The surface that this binder covered was built mostly from helices and the loops joining them, with aromatic and aliphatic side chains lying among lysines, asparagines and glutamates. It belonged to a TipAS antibiotic-recognition domain-containing protein from Lachnospiraceae, and the binder was a helical miniprotein of 83 residues. All structures and binding effects described here were computed, and none was measured.

Target sequence: MKNGKKHYIKTVSSEEMQKGYAKVVEWYGGKEQFLSVANNPISKEAAESYNQQFDNLLYKLAAKKVCSPDSSEVRELVSEYGFLMKQLSQIKKEHGLMVAQAQYYRNEKIKPMIDEKYGNGTAEFFAQAFEAFYKDK

Starting binder sequence: MEISEEDIEDFIKILVAIFGDPNPLPPVLRKLAKSTEKVKKLISTVAESDKGNFFVVSVNVLRKLLKIFIEAYDEEEEEEEEE

Co-folded model of the target and the binder:
Amino acid sequence: MKNGKKHYIKTVSSEEMQKGYAKVVEWYGGKEQFLSVANNPISKEAAESYNQQFDNLLYKLAAKKVCSPDSSEVRELVSEYGFLMKQLSQIKKEHGLMVAQAQYYRNEKIKPMIDEKYGNGTAEFFAQAFEAFYKDK
Amino acid sequence: MEISEEDIEDFIKILVAIFGDPNPLPPVLRKLAKSTEKVKKLISTVAESDKGNFFVVSVNVLRKLLKIFIEAYDEEEEEEEEE
């Protein structure tokens, strides 16, 4: 019935498709490595555990809003966050992961959710803290 | 409730940002999401299932999207070479 999946993917330029494919393979260190991860989804119990750990870290980080985003206390929390992100994602590239987190917390849909949960100005503080961490990498 | 094209775009950008470098994947994933209702439902289900824990559930969704993309890419490549 529906071959539209192949046709719609084909409407993206061949170069964009090639780069996207290569990016996924690069992130996981190989196609087989990616398929292994994708075929073993995070269980509900594991997801709840990760969410609790991230929530605890983000509350701790939010409590440091009065500090410089580049302070050693903030950097230690960001490093711990990055480690959890790497465990959760199972990608090989930590550097790109930490750069992307600033974009995540500045997203127009995410920022209001974060500020509602952790306090006004918190999403921007997270983004600044992740950017400061990236300067050392 | 119907998920708009803008909602799909924002969701895809958030998902790709989780993995670090969002380019070049957003155009590919946007086209994939637009091409199948099953993918739209998956995104919608995740967006509503755990807003406080959205982050972890989004990883599973992204992995499923990427798996669909990789498999379709391999199939399309094989068909193009037989002409």

Each variant was made from the incumbent, the best design up to that point, and was compared with it.

The first swap was V59T, in the binder's fourth helix, where valine rested against the target's Ile42 and Leu88. Predicted affinity stood level with that of the incumbent, which was kept. Threonine touched the same residues, and its valine-like branched shape probably let the site tolerate a hydroxyl.

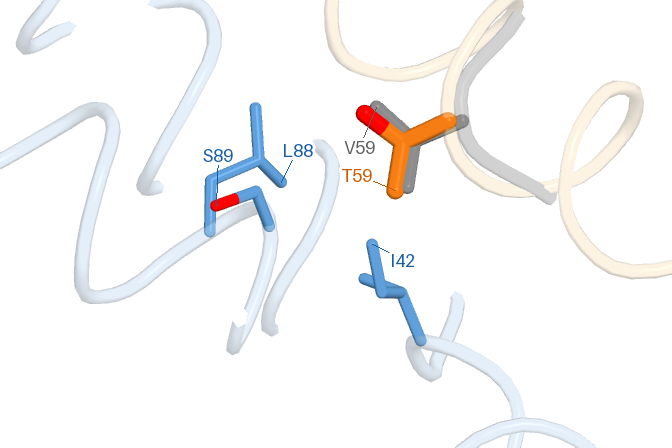
V59T near the target's Ile42, Leu88 and Ser89, with the old side chain gray, the new one orange and target residues blue. Dashes in these pictures mark polar contacts in a single prediction; the text counts only contacts that most of the models share.

L66V and E75D came together in the same helix. The binder's Leu66 lay against the target's Val24 and Phe34, while its Glu75 had no lasting partner. In the calculations, the pair appeared to compromise binding and was dropped. No reliable bound structure emerged, so there were no new contacts to inspect. Valine may have been too short for the hydrophobic patch, though neither swap was isolated.

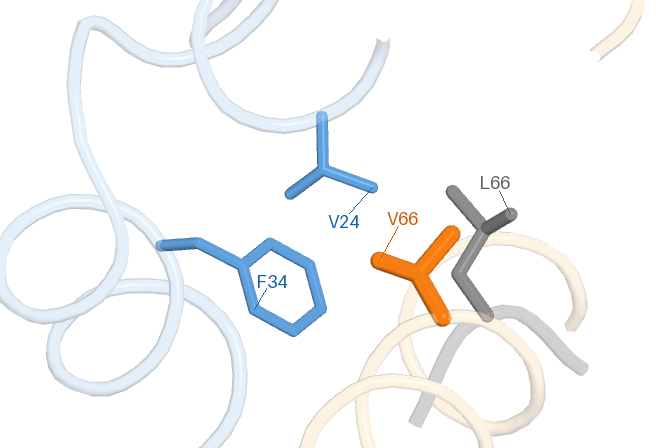
L66V beside the target's Val24 and Phe34.

R63S and K67L replaced two long, basic side chains. The binder's Arg63 lay along the target's Val37 and Ile42 and hydrogen-bonded to the backbone of Leu88 and Ser89. The binder's Lys67 touched the target's Phe34 and Ala38 and hydrogen-bonded to Asn39. Carrying both swaps, the binder was predicted to bind worse than the incumbent, and its placement was uncertain. Serine lacks arginine's reach and leucine's side chain cannot hydrogen-bond, so either may have cost a polar anchor.

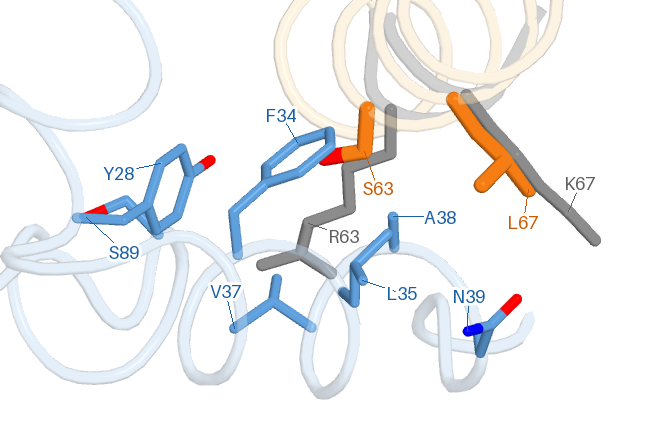
R63S and K67L with the target's Phe34, Val37, Ala38, Asn39 and Ser89.

I68V and Y73L trimmed the binder's Ile68, which touched the target's Lys5, and its Tyr73, which met the target's Met17 and Tyr21. With these in place, the modelled binder plausibly bound less well and was set aside. Its position could not be trusted, but losing a broad ring against methionine and tyrosine was one possible cause.

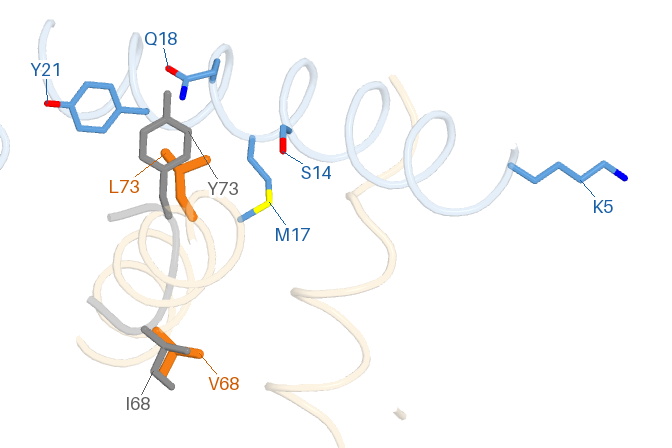
Y73L and I68V with the target's Lys5, Met17, Gln18 and Tyr21.

D21E, P24I and L25F altered the loop after the binder's first helix and the start of its second. Asp21 formed a salt bridge with the target's Lys23, Pro24 touched the target's Lys19 and Lys23, and Leu25 lay on the target's Gly20, Lys23 and Trp27. Computationally, this variant bound unfavorably compared with the incumbent, and no clear complex formed. Removing a proline can loosen a loop, but the loss could not be assigned to any one swap.

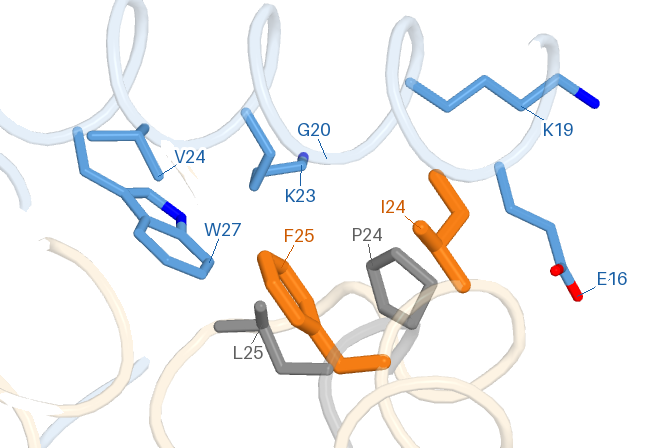
L25F and P24I near the target's Lys19, Gly20, Lys23 and Trp27.

N23G changed a binder loop residue that only grazed the target's Lys23. It came with F69L, where the binder's ring sat against the target's Met17, Gly20 and Tyr21. For this variant, predicted affinity improved, and it became the incumbent. Glycine still grazed the lysine, while leucine kept Met17 and Gly20 and let go of Tyr21. In the first helix, the binder's Glu6 gained a salt bridge to the target's Lys109 and the backbone of its Ala17 bonded to the target's Gln101, while its Ile14 lost packing. A freer loop or a smaller side chain may have let the binder settle differently.

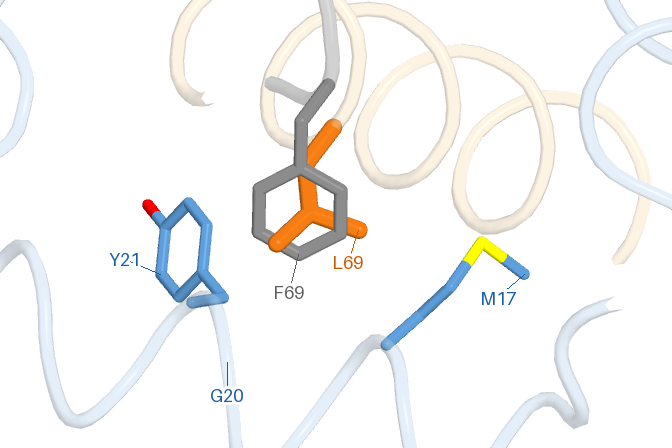
F69L against the target's Met17, Gly20 and Tyr21.

Y73D was tried alone, at a binder tyrosine that now touched the target's Met17, Gln18 and Tyr21. Predicted affinity stood far below that of the incumbent, with no dependable bound structure. A short, charged aspartate was probably a poor cover for this largely nonpolar patch, consistent with the earlier loss involving leucine.

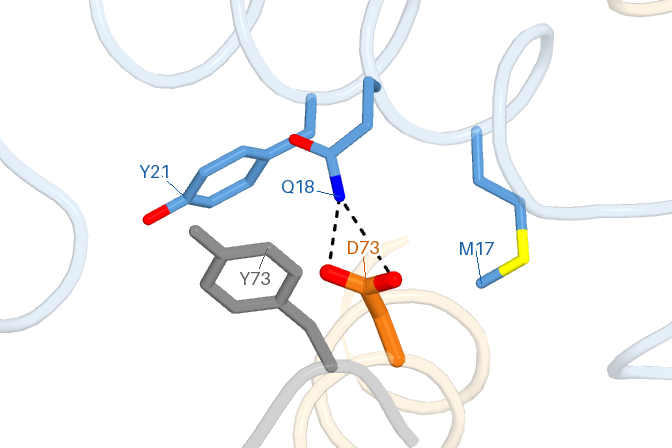
Y73D facing the target's Met17, Gln18 and Tyr21.

L25V shortened the binder leucine on the target's Gly20, Lys23 and Trp27, and V56H replaced a valine among the target's Ile42, Ala47, Tyr50 and Leu88. In the calculations, the pair appeared to compromise binding severely, leaving the binder without a settled position. Valine may have underfilled the first site, or the larger, more polar histidine may have crowded the second.

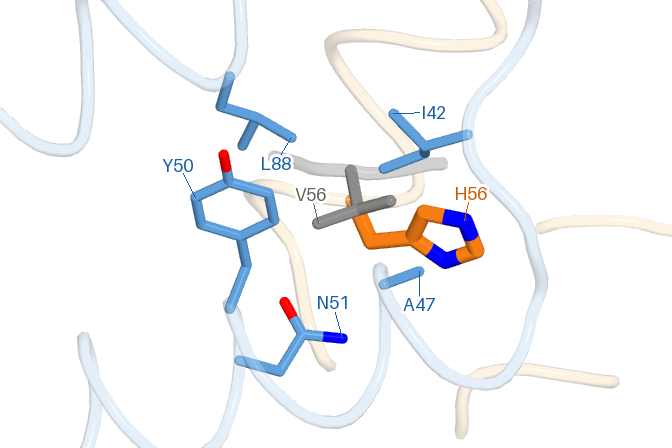
V56H among the target's Ile42, Ala47, Tyr50, Asn51 and Leu88.

S35Q, F55W and R63L followed. The binder's Ser35 hydrogen-bonded to the target's Thr11, its Phe55 met the target's Phe54, Met85 and Tyr104, and its Arg63 held the target backbone at Leu88 and Ser89. Carrying all three, the binder was predicted to bind far worse than the incumbent and could not be placed reliably. Loss of the arginine's hydrogen bonds was again a suspect, as was tryptophan's bulk.

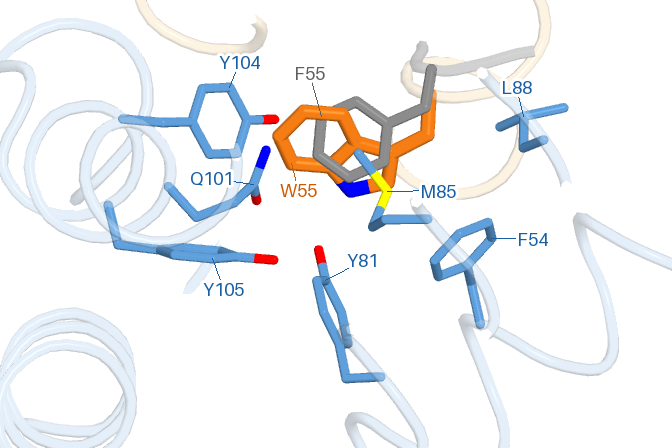
F55W near the target's Phe54, Met85, Leu88 and Tyr104.

L25F then returned by itself, at the leucine lying on the target's Gly20, Lys23 and Trp27. With it in place, the modelled binder plausibly bound better, and the swap was carried forward. Phenylalanine kept the same neighbors. Elsewhere, the binder's Val56 and Asn60 picked up the target's Asn51 and Pro41, respectively, and the backbone of its Asp21 lost a hydrogen bond. Glycine leaves room on a helix surface, which a flat ring probably filled well beside the tryptophan. The earlier loss with L25F therefore likely came from its companions or the different background.

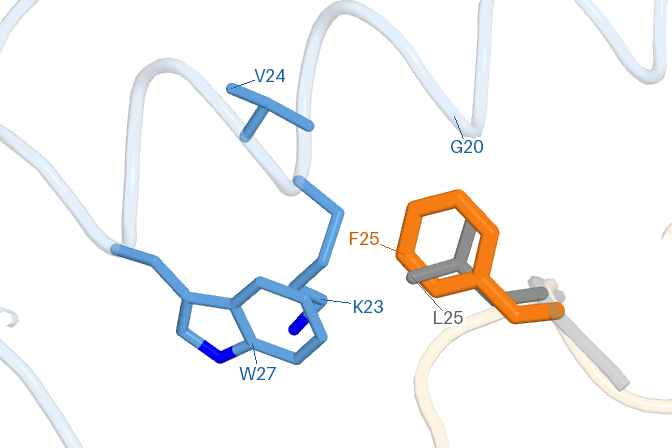
L25F over the target's Gly20, Lys23, Val24 and Trp27.

K13R, D21H and R63K were combined next. The binder's Lys13 skimmed the target's Tyr104 and Asn107, its Asp21 paired with the target's Lys23 and touched His95, and its Arg63 still bonded to the target backbone. Computationally, the variant bound very unfavorably compared with the incumbent, and its geometry was unresolved. Lysine keeps arginine's charge but lacks its forked hydrogen-bonding group. That may have mattered, though histidine also gave up the charge needed for the salt bridge.

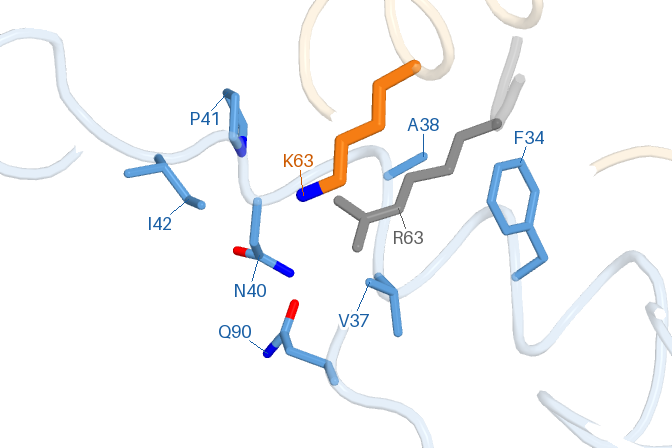
R63K near the target's Phe34, Val37, Ala38, Ile42 and Gln90.

I14E, K67R and Y73M changed an isoleucine that brushed the target's Tyr104, a lysine that met its Phe34 and Asn39, and the tyrosine on its Met17, Gln18 and Tyr21. For this variant, predicted affinity declined sharply. Yet arginine and methionine kept their predecessors' partners, and glutamate remained in light contact. The binder's Ala17 lost its bond to the target's Gln101 and its Phe25 slipped off the target's Gly20, but other contacts formed. The contacts did not explain so large a drop.

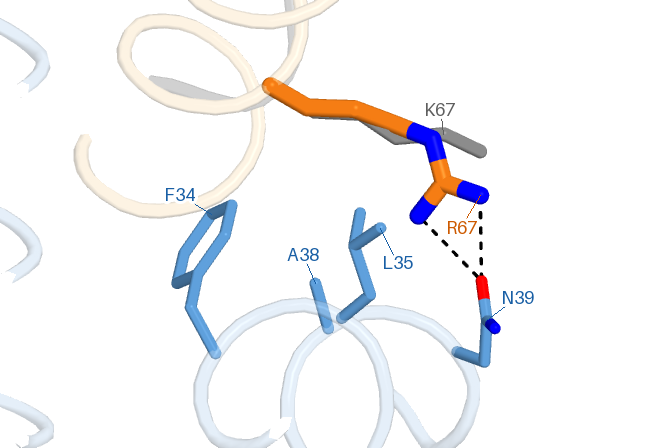
K67R with the target's Phe34, Leu35, Ala38 and Asn39.

F54L shrank a ring near the start of the binder's fourth helix that rested on the target's Ile110 and Met113. Predicted affinity stood above that of the incumbent, which this variant replaced. Leucine only brushed the target's Tyr104 and Ile110, while the binder's Ile18 gained packing against the target's Met85 and its Glu6 lost packing against the target's Lys109. Less bulk may have eased the fit nearby, but the contacts gave no clear reason.

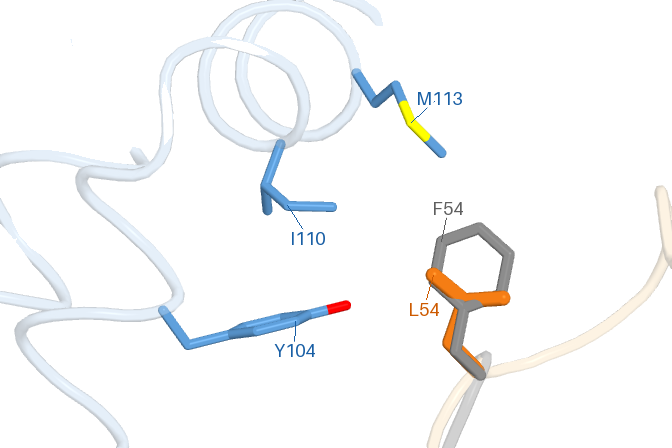
F54L near the target's Tyr104, Ile110 and Met113.

A17S and L66F enlarged two binder residues. Ala17 touched the target's Tyr104 and bonded through its backbone to Gln101, and Leu66 lay on the target's Val24 and Phe34. In the calculations, the pair appeared neutral and was not adopted. Serine preserved alanine's contacts, as might be expected when the hydrogen bond comes from the backbone. Phenylalanine additionally reached the target's Trp27 and Tyr28, suggesting there was room to spare.

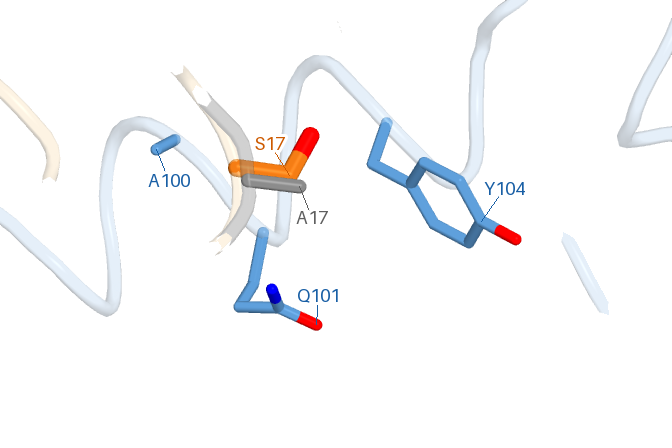
A17S beside the target's Ala100, Gln101 and Tyr104.

F25N removed the binder's ring from the target's Gly20, Lys23 and Trp27, while K67R lengthened the residue meeting the target's Phe34, Leu35 and Asn39. Carrying both, the binder was predicted to bind far worse than the incumbent, with no credible bound arrangement. A small polar amide probably could not replace the ring's packing. However, K67R had now appeared in two large losses and could not be cleared.

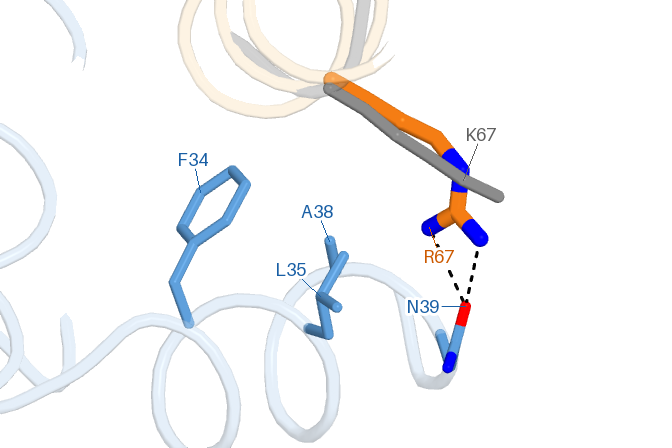
K67R near the target's Phe34, Leu35, Ala38 and Asn39.

K31H, V56W and L66V were made together. The binder's Lys31 formed a salt bridge with the target's Glu16, its Val56 nestled among the target's Ala47, Tyr50, Asn51, Phe54 and Leu88, and its Leu66 met the target's Val24 and Phe34. With these swaps, the modelled binder plausibly bound much worse, and its position was again uncertain. Tryptophan may have overfilled the valine's site, though a weakened salt bridge or a shortened residue 66 could also have contributed.

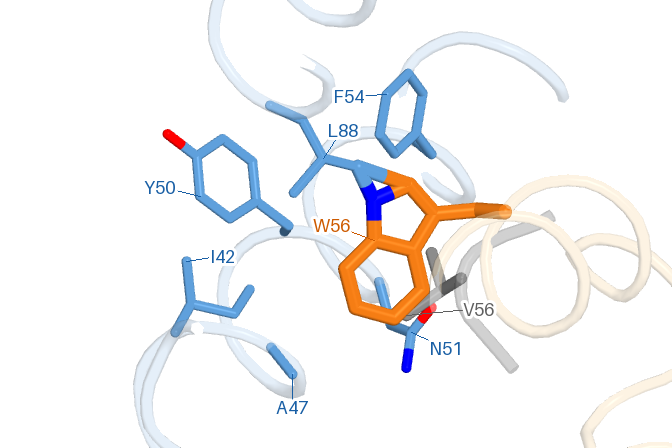
V56W among the target's Ala47, Tyr50, Asn51, Phe54 and Leu88.

N53E, F55L and E76M spanned the binder's fourth helix and the loop before it. Asn53 touched the target's Phe54 and made a backbone hydrogen bond to Asn51, Phe55 met the target's Met85, Gln101 and Tyr104, and Glu76 hydrogen-bonded to the target's Ser14. Computationally, this variant bound favorably compared with the incumbent and took its place. Glutamate rested against the target's Asn51, leucine kept only Tyr104, and methionine lay on Ser14 and Met17. Methionine may have extended the nonpolar cover beside the binder's Tyr73, or leucine may have relieved crowding, but no swap could be credited individually.

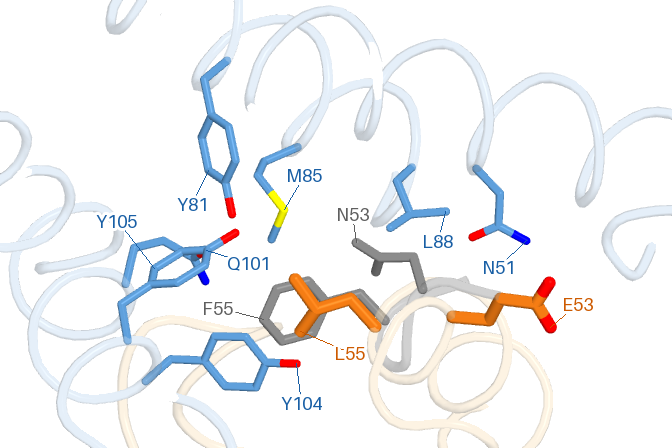
F55L and N53E with the target's Asn51, Met85, Gln101 and Tyr104.

L66F was then tested alone, at a leucine now touching the target's Val24, Trp27 and Phe34. For this variant, predicted affinity held steady, and the incumbent stayed. The ring added the target's Tyr28, with small gains and losses elsewhere. Leucine apparently filled the site well enough that further contact brought no benefit.

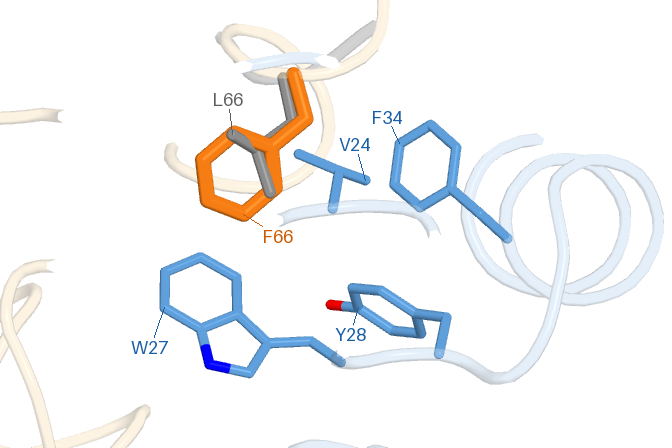
L66F among the target's Val24, Trp27, Tyr28 and Phe34.

A17S, I68V and I70L were all small chemical changes. The binder's Ala17 met the target's Gln101 and Tyr104, its Ile68 grazed the target's Ile9, and its Ile70 sat among the target's Tyr21, Val24, Lys31 and Phe34. Predicted affinity stood far below that of the incumbent. Serine kept its contacts, valine touched the target's Tyr8, and leucine traded the target's Val24 for Leu35. The binder's Glu6, Ile14 and Asn60 lost packing, while other residues gained some. Since A17S had been tolerated before, suspicion fell on the altered branching at position 70 or on I68V, though the contacts did not settle it.

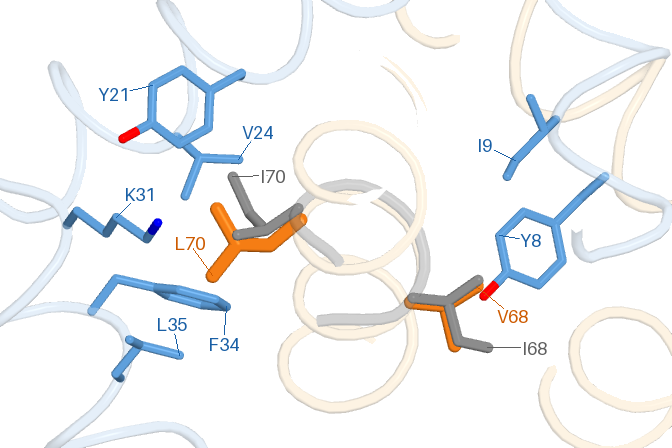
I70L and I68V near the target's Tyr8, Ile9, Tyr21, Val24, Phe34 and Leu35.

The best design overall carried N23G, L25F, N53E, F54L, F55L, F69L and E76M. It was predicted to bind far better than the starting binder, with a confidently modelled interface.

Final binder sequence: MEISEEDIEDFIKILVAIFGDPGPFPPVLRKLAKSTEKVKKLISTVAESDKGELLVVSVNVLRKLLKILIEAYDEMEEEEEEE

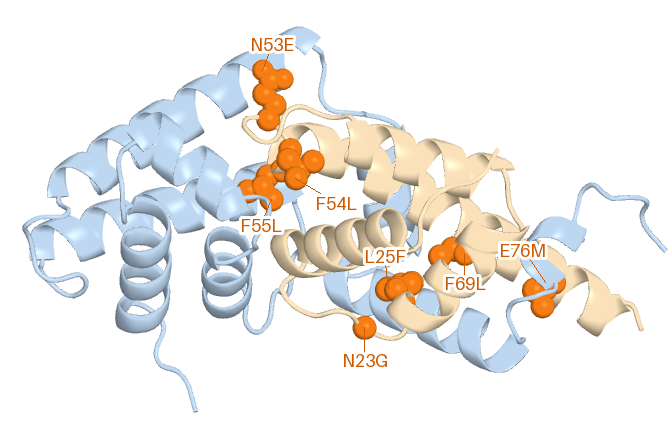
The whole final complex, with the target pale blue, the binder pale orange and side chains that differ from the start as orange spheres.

Taken together, the predictions favored well-fitted nonpolar packing with a few polar anchors. The clearest preferences, from single swaps, were for phenylalanine at binder position 25 over the target's Gly20 and Trp27, tyrosine rather than aspartate at 73 against the target's Met17 and Tyr21, and leucine rather than phenylalanine at 54. Binder position 59 accepted valine or threonine, and 66 accepted leucine or phenylalanine.

Less directly, the predictions favored keeping the binder's Arg63 for the target backbone at Leu88 and Ser89, its Lys67 for the target's Asn39, a compact valine at 56 and isoleucine at 70. The binder's Glu6 and Asp10 paired with the target's Lys109, its Asp21 with the target's Lys23, and its Asp74 with the target's Lys31. Leucines at binder positions 55 and 69 and methionine at 76 were favored only as parts of combinations. The changes to avoid, judged mostly from combined swaps, were bulky rings at 56, smaller or polar residues at 25, valine at 66, and replacements for Arg63 or Tyr73.